The binder covers a surface of the target where several loops, rich in small and polar residues and carrying an exposed phenylalanine, run alongside a short helix. The target is a phosphotyrosine protein phosphatase I domain-containing protein from Bacillaceae, and the binder is a 64-residue minibinder with two helices. All structures and binding outcomes described here come from computation, and none has been measured.

Target sequence: MDKKNILVVCTGNTCRSPLAEAYLKKYGSEHVNVKSAGVSAAYGHAISNGSKKVLEKEGIELNHASQPLSEELIQWADEVLTMSSTHKQIVEERYPHQNVSTLQEAAGKEGHDIQDPFGGTDEEYEQTAKMIKKAVKDFLRQS

Starting binder sequence: QHYSLRFRIMIFFIQILDFLQHRLQEMEDRIERNEEDDEEDRRRYRRLLSLYKFLQNIFYRLFQ

The two are predicted to dock like this:
Amino acid sequence: MDKKNILVVCTGNTCRSPLAEAYLKKYGSEHVNVKSAGVSAAYGHAISNGSKKVLEKEGIELNHASQPLSEELIQWADEVLTMSSTHKQIVEERYPHQNVSTLQEAAGKEGHDIQDPFGGTDEEYEQTAKMIKKAVKDFLRQS
Amino acid sequence: QHYSLRFRIMIFFIQILDFLQHRLQEMEDRIERNEEDDEEDRRRYRRLLSLYKFLQNIFYRLFQ
Repeated sequence: MDKKNILVVCTGNTCRSPLAEAYLKKYGSEHVNVKSAGVSAAYGHAISNGSKKVLEKEGIELNHASQPLSEELIQWADEVLTMSSTHKQIVEERYPHQNVSTLQEAAGKEGHDIQDPFGGTDEEYEQTAKMIKKAVKDFLRQS
Repeated sequence: QHYSLRFRIMIFFIQILDFLQHRLQEMEDRIERNEEDDEEDRRRYRRLLSLYKFLQNIFYRLFQ
């Protein structure tokens, strides 16, 4: 059976979308291929230290380098999952033909965007990661 | 193809936040390399971070 191609999107592809990528790979490995990108990202930046700490604490390894959202990535994706409604709007405006939802929408949740933890405490990164993990598990259960 | 004024303002705001985030990451990397001690660099970092968090909060109120 062919795996579904999932593209996860945030702003810079260093804080939120790498966490979503990591959890999708961990919990959906038999069912999904995963890439991540940012709507305002450069190539080649590492995962943020705050997100890296969360993944290390959970024993999850992710080799990550940031990348900008592109037509090639959009065409590769069967489904685009964004960290926020603002990201969803940007993807819809730039690539109007794609199947785009926020991660929370795809997980069956109402109204809560996943906030950017950059510059925050370890606790803020942990809270963000917890929201992402729950949404990923719910998304995979419903798929 | 034609973007609304609101959308263009949102994109500009995102670009400003992204620029500040990258600047902050560069400063953080210098501090972590154990370049000793420059308390002035730490103060500059904290001030810029405060500005970033302030602008981020405004962005969330306006667009999220």

Each design is compared with the parent sequence, meaning the best one up to that point.

## Design 1: E28Q and K53E

Together, E28Q and K53E are predicted to be strongly deleterious. In the parent sequence, binder Glu28 grazes target Asn49, and binder Lys53 lies near target Phe118, Gly119, Gly120 and Glu124. The new complex cannot be modelled reliably. A glutamate at position 53 might be repelled by Glu124, but the two changes cannot be judged separately. Both are dropped.

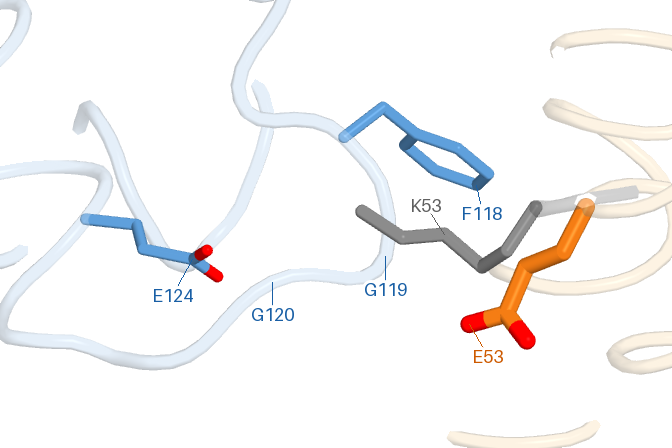
K53E beside target Phe118, Gly119, Gly120 and Glu124, with the old side chain in gray, the new one in orange and target residues in blue. Here and below, any dashes link polar atoms that lie close in one sampled model; only those that persist from model to model count as bonds in the text.

## Design 2: Y52W and F63L

With Y52W and F63L, the modelled interaction gets weaker. Binder Tyr52 originally rests against target Phe118, while the backbone of binder Phe63 hydrogen-bonds to target Thr86. The variant has no dependable placement on the target, so the cause is unclear, and the starting sequence stays.

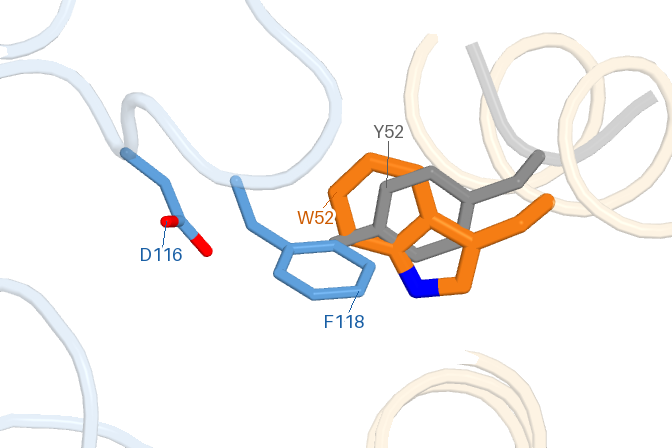
Y52W with target Asp116 and Phe118.

## Design 3: I14L

I14L is predicted to boost binding. On the binder's first helix, Ile14 only skims target Thr11, Ser40, Thr86 and Ile90, whereas leucine settles against Thr11. Moving the branch point away from the backbone probably improves the fit, and leucine also tends to favor helices. The gain comes despite lost hydrogen bonds from binder Glu32 to target Asn49 and from binder Gln64 to target Ser84. I14L is carried forward.

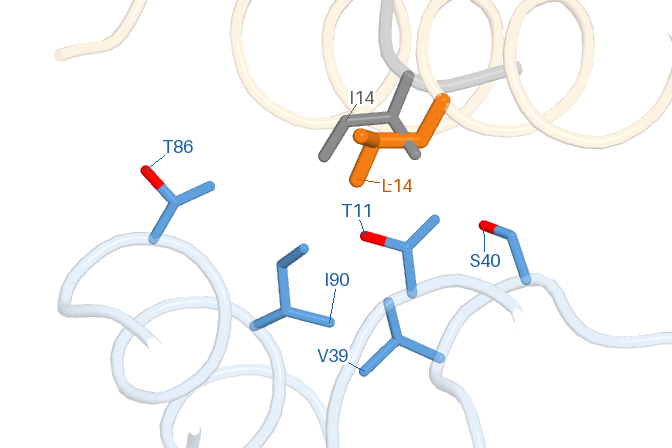
I14L among target Thr11, Val39, Ser40, Thr86 and Ile90.

## Design 4: D18S and E28Y

The pair D18S and E28Y is predicted to be neutral. Binder Ser18 hydrogen-bonds to target Ser40, where aspartate simply rested, and binder Tyr28 meets target Asn49 more fully than glutamate did. However, binder Leu14 loses its packing with target Thr11, and binder Gln21 its hydrogen bond to target Thr14. The gains and losses may cancel, and neither change is kept.

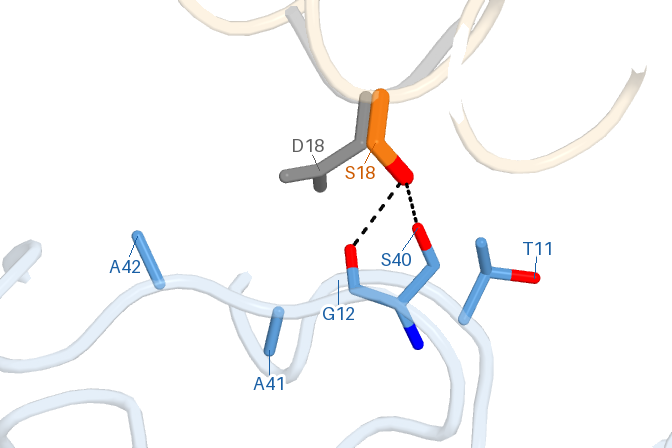
D18S near target Thr11, Gly12, Ser40, Ala41 and Ala42.

## Design 5: Q21V and Q64I

Introducing Q21V and Q64I is predicted to diminish binding. Binder Val21 still touches target Phe118, and binder Ile64 still touches target Thr86, but these nonpolar side chains cannot make the glutamines' respective hydrogen bonds to target Thr14 and Thr86. That loss plausibly outweighs a new contact between binder Gln25 and Phe118. The parent sequence stands.

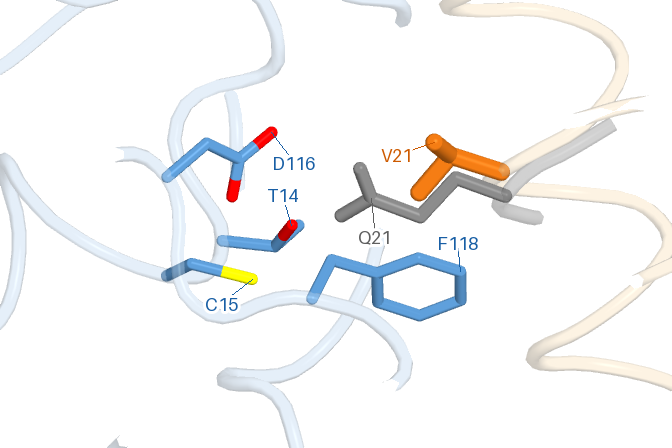
Q21V with target Thr14, Cys15, Asp116 and Phe118.

## Design 6: F7Y

F7Y makes the modelled interaction stronger. The binder's ring keeps its place against target Ile90 and Glu93 and now also contacts and hydrogen-bonds to Arg94. The added hydroxyl seems well suited to a patch where nonpolar surface meets charged side chains. Nearby, binder Ser4 and Arg6 gain hydrogen bonds to target Glu93 and Gln89 respectively, although binder Gln64 loses its bond to target Thr86. F7Y joins the parent sequence.

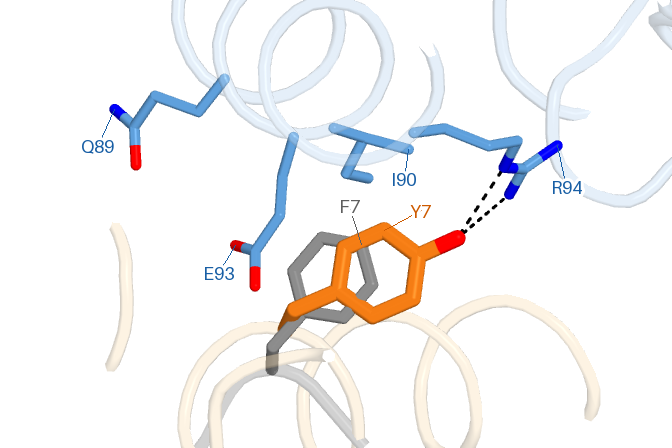
F7Y beside target Gln89, Ile90, Glu93 and Arg94.

## Design 7: Y3W

Y3W is predicted to be deleterious. In the binder's N-terminal loop, Tyr3 lies against target Glu93 and Arg94, while tryptophan retains only Glu93. The larger ring may fit this end of the target helix less well, and tyrosine stays.

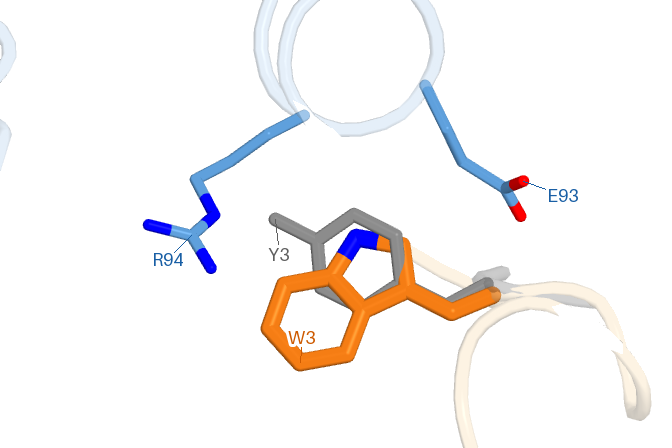
Y3W with target Glu93 and Arg94.

## Design 8: Q15E and Q56K

Q15E with Q56K leaves predicted binding about the same. Binder position 15 only brushes target Ser40 with either side chain. Binder Lys56 turns a marginal contact with target Asp116 into a salt bridge and hydrogen-bonds to the backbone of target Phe118. These contacts look favorable and do not explain the flat result, though Glu15 could carry an offsetting cost. The pair is set aside.

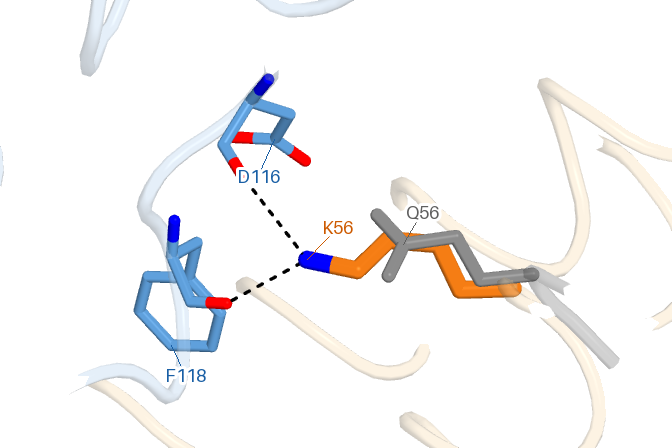
Q56K with target Asp116 and Phe118.

## Design 9: L49H and K53H

The changes L49H and K53H weaken the modelled interaction. Binder His49 gains packing and a backbone hydrogen bond at target Gly119, which leucine hardly reached. Binder His53, however, gives up lysine's hydrogen bond to the target Phe118 backbone and its close contact with Gly119. Histidine may be too short to stand in for lysine here. Neither change is retained.

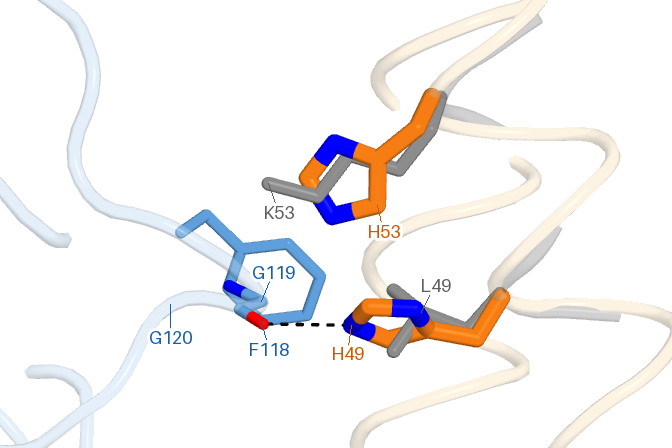
K53H and L49H near target Phe118, Gly119 and Gly120.

## Design 10: Q21G and L49V

Combining Q21G and L49V is predicted to diminish binding sharply. Binder Gly21 loses the hydrogen bond to target Thr14 and most contact with Phe118, and glycine may also destabilize the helix. New contacts do not compensate: binder Val49 meets target Gly119, binder Gln25 meets Phe118, and binder Glu32 forms a salt bridge with the target's own Lys53. Both changes are discarded.

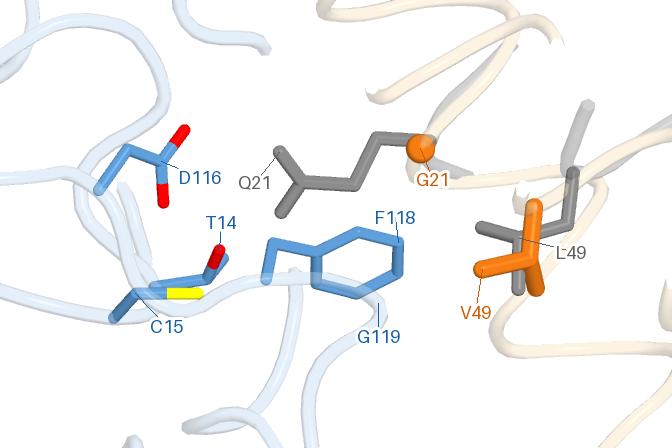
Q21G and L49V with target Thr14, Cys15, Asp116, Phe118 and Gly119.

## Design 11: L24R and F63Y

With L24R and F63Y, the modelled interaction gets much weaker. In the parent sequence, binder Leu24 leans on target Phe118, and binder Phe63 has only a faint contact with target Thr86. The variant yields no trustworthy bound arrangement. Replacing a nonpolar neighbor of Phe118 with a long, charged one is a possible cause, but F63Y may contribute. Neither is kept.

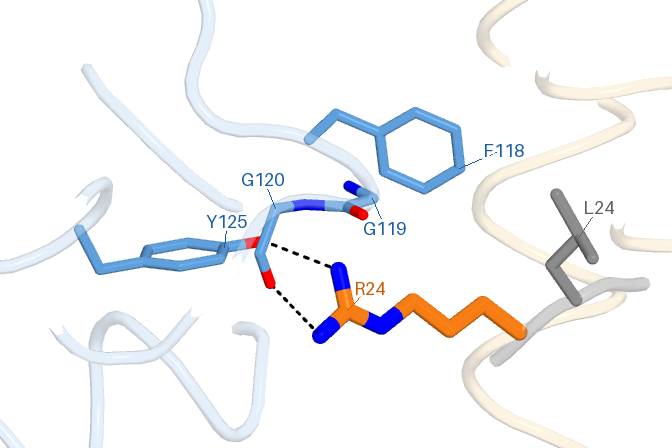
L24R near target Phe118, Gly119, Gly120 and Tyr125.

## Design 12: L24F and E28L

L24F and E28L together are predicted to be highly deleterious. Binder Phe24 still contacts target Phe118, binder Leu28 loses glutamate's slight contact with target Asn49, and binder Leu49 gains packing with target Gly119. These modest shifts do not account for so large a drop. The parent sequence is unchanged.

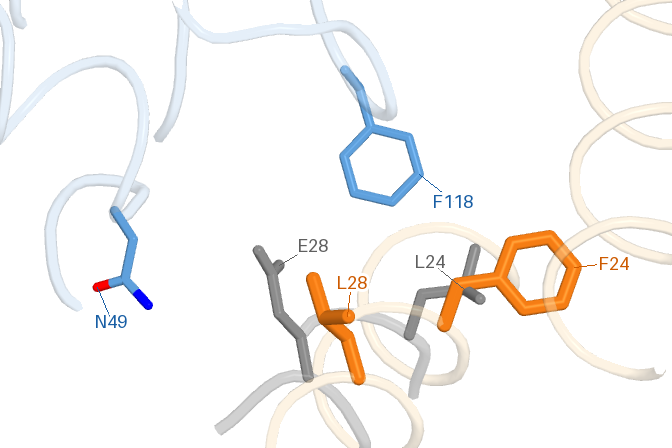
L24F and E28L with target Asn49 and Phe118.

## Design 13: Y3N and K53I

After Y3N and K53I, predicted binding falls steeply. The first removes the binder ring that lies against target Glu93 and Arg94. The second removes the lysine that contacts target Gly119 and hydrogen-bonds to the Phe118 backbone. The new complex is too uncertain to interpret, but weakening two distant patches at once could explain the result. Both changes are dropped.

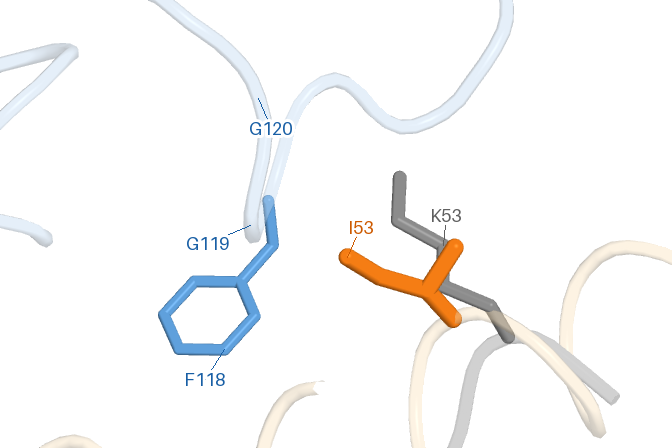
K53I beside target Phe118, Gly119 and Gly120.

## Design 14: D18A and Q56K

D18A with Q56K is predicted to be beneficial. Binder Ala18 nestles against target Ser40, which aspartate only grazes in the parent sequence. Binder Lys56, unlike glutamine, lies closely along target Asp116, forms a salt bridge with it, and hydrogen-bonds to the backbones of Asp116 and Phe118. Binder His22 also gains a hydrogen bond to target His45, and binder Leu49 a contact with target Gly119.

Because Q56K is predicted to be neutral alongside Q15E, either Ala18 supplies much of this gain or Glu15 masks a benefit of the lysine. Both D18A and Q56K are carried forward.

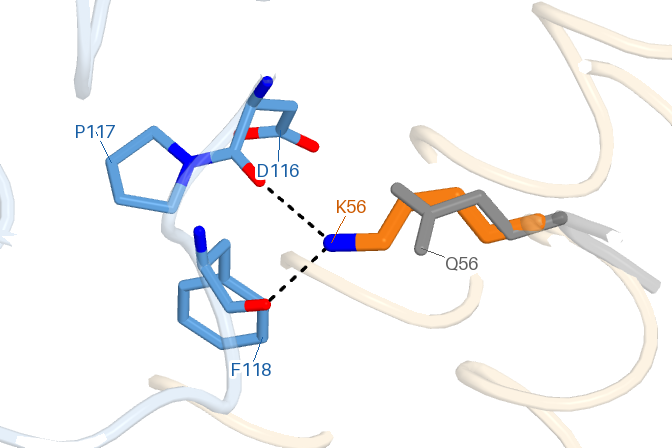
Q56K with target Asp116, Pro117 and Phe118.

## Design 15: F19Y

F19Y is predicted to be neutral. Neither ring at binder position 19 makes lasting contact with the target, which probably explains the tolerance. Contacts of binder Tyr3 with target Arg94 and binder Leu49 with target Gly119 lapse at no evident cost. Phenylalanine stays.

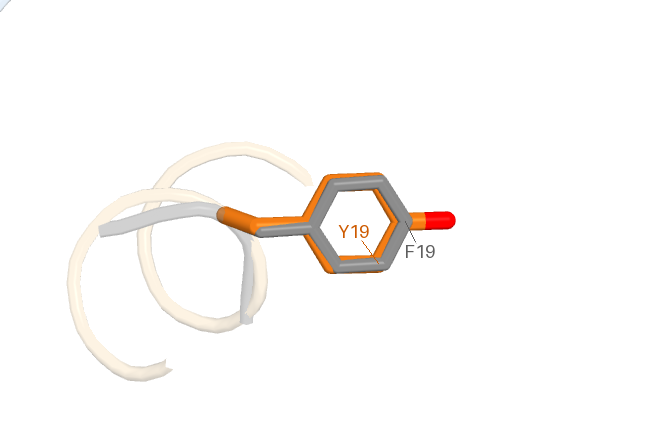
F19Y, with no target residue close enough to be drawn.

## Design 16: I11L and H22Y

With I11L and H22Y, the modelled interaction gets stronger. Binder His22 engages only target His45. Tyrosine gives up that hydrogen bond but stays against His45 and extends to target Gly12 and Ala42, touching both and hydrogen-bonding to their backbones. Binder Gln25 gains a hydrogen bond to target Thr14 and contact with Ser48, and binder Glu28 meets target Phe118.

Meanwhile, binder Leu11 sits more loosely on target Ile90 than isoleucine did, and binder Leu49 loses its packing with target Gly119. The contacts suggest Tyr22 as the likelier contributor, although it is not tested alone. Both changes enter the parent sequence.

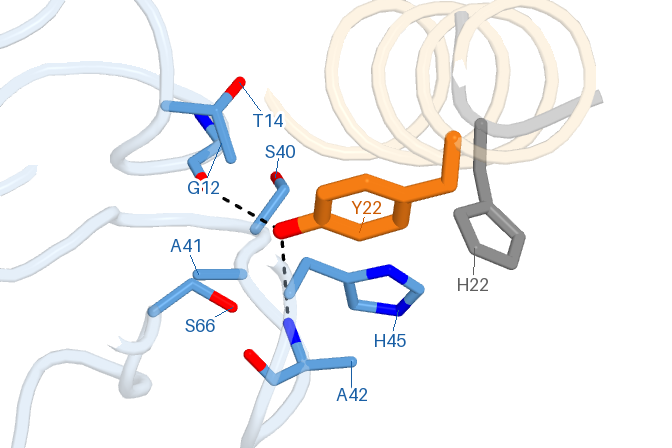
H22Y among target residues including Gly12, Thr14, Ala42 and His45.

## Design 17: Y22F and E28K

Y22F and E28K are predicted to diminish binding. Without the hydroxyl, binder Phe22 keeps target His45 but loses Gly12 and Ala42. Binder Lys28 makes no stable contact, whereas glutamate hydrogen-bonds to target Asn49 and touches Phe118. Binder Met10, Ala18 and Gln25 also lose interactions with target Ile90, Ser40 and Thr14 respectively. Either change could be responsible, and neither is kept.

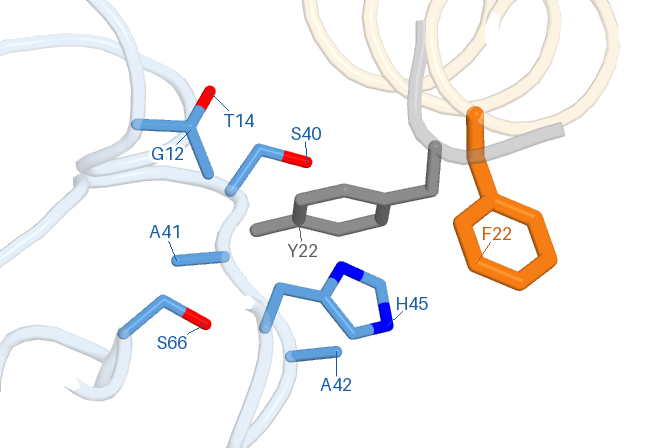
Y22F among target residues including Gly12, Thr14, Ala42 and His45.

## The resulting binder

Design 16 is the best overall. It carries F7Y, I11L, I14L, D18A, H22Y and Q56K, has a confidently modelled interface, and is predicted to bind far better than the starting sequence.

Final binder sequence: QHYSLRYRIMLFFLQILAFLQYRLQEMEDRIERNEEDDEEDRRRYRRLLSLYKFLKNIFYRLFQ

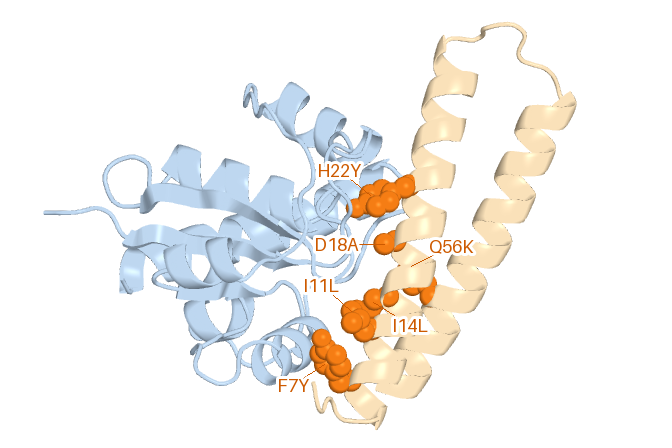
The whole final complex, with the target in pale blue, the binder in pale orange and side chains that differ from the start as orange spheres.

## What this target wants from a binder

Along the target helix from Thr86 to Arg94, the predictions favor nonpolar packing edged with hydrogen bonds. Tyrosine is preferred to phenylalanine at binder position 7 and to tryptophan at position 3. Binder Met10 and Phe59 cover target Thr86, while binder Ser4 and Arg6 supply polar contacts.

At the target loops around Thr11 and Ser40, they favor leucine over isoleucine at binder position 14. Paired changes also point to a small alanine at 18, a glutamine at 21 that bonds to target Thr14, and a tyrosine at 22 whose hydroxyl can reach the target backbone.

Around target Phe118, the favored binder surrounds the ring with Gln21, Leu24, Gln25, Glu28 and Tyr52. Binder Lys53, Lys56 and Tyr60 hydrogen-bond to that loop's backbone, and Lys56 also pairs with target Asp116.

The predictions argue against replacing binder Gln21, Leu24 or Lys53, since every such design fares worse, although each also carries a second change. They also caution against adding a contact at the expense of an existing one, and favor side chains that extend the interface while preserving the packing and hydrogen bonds around target Thr14 and Phe118.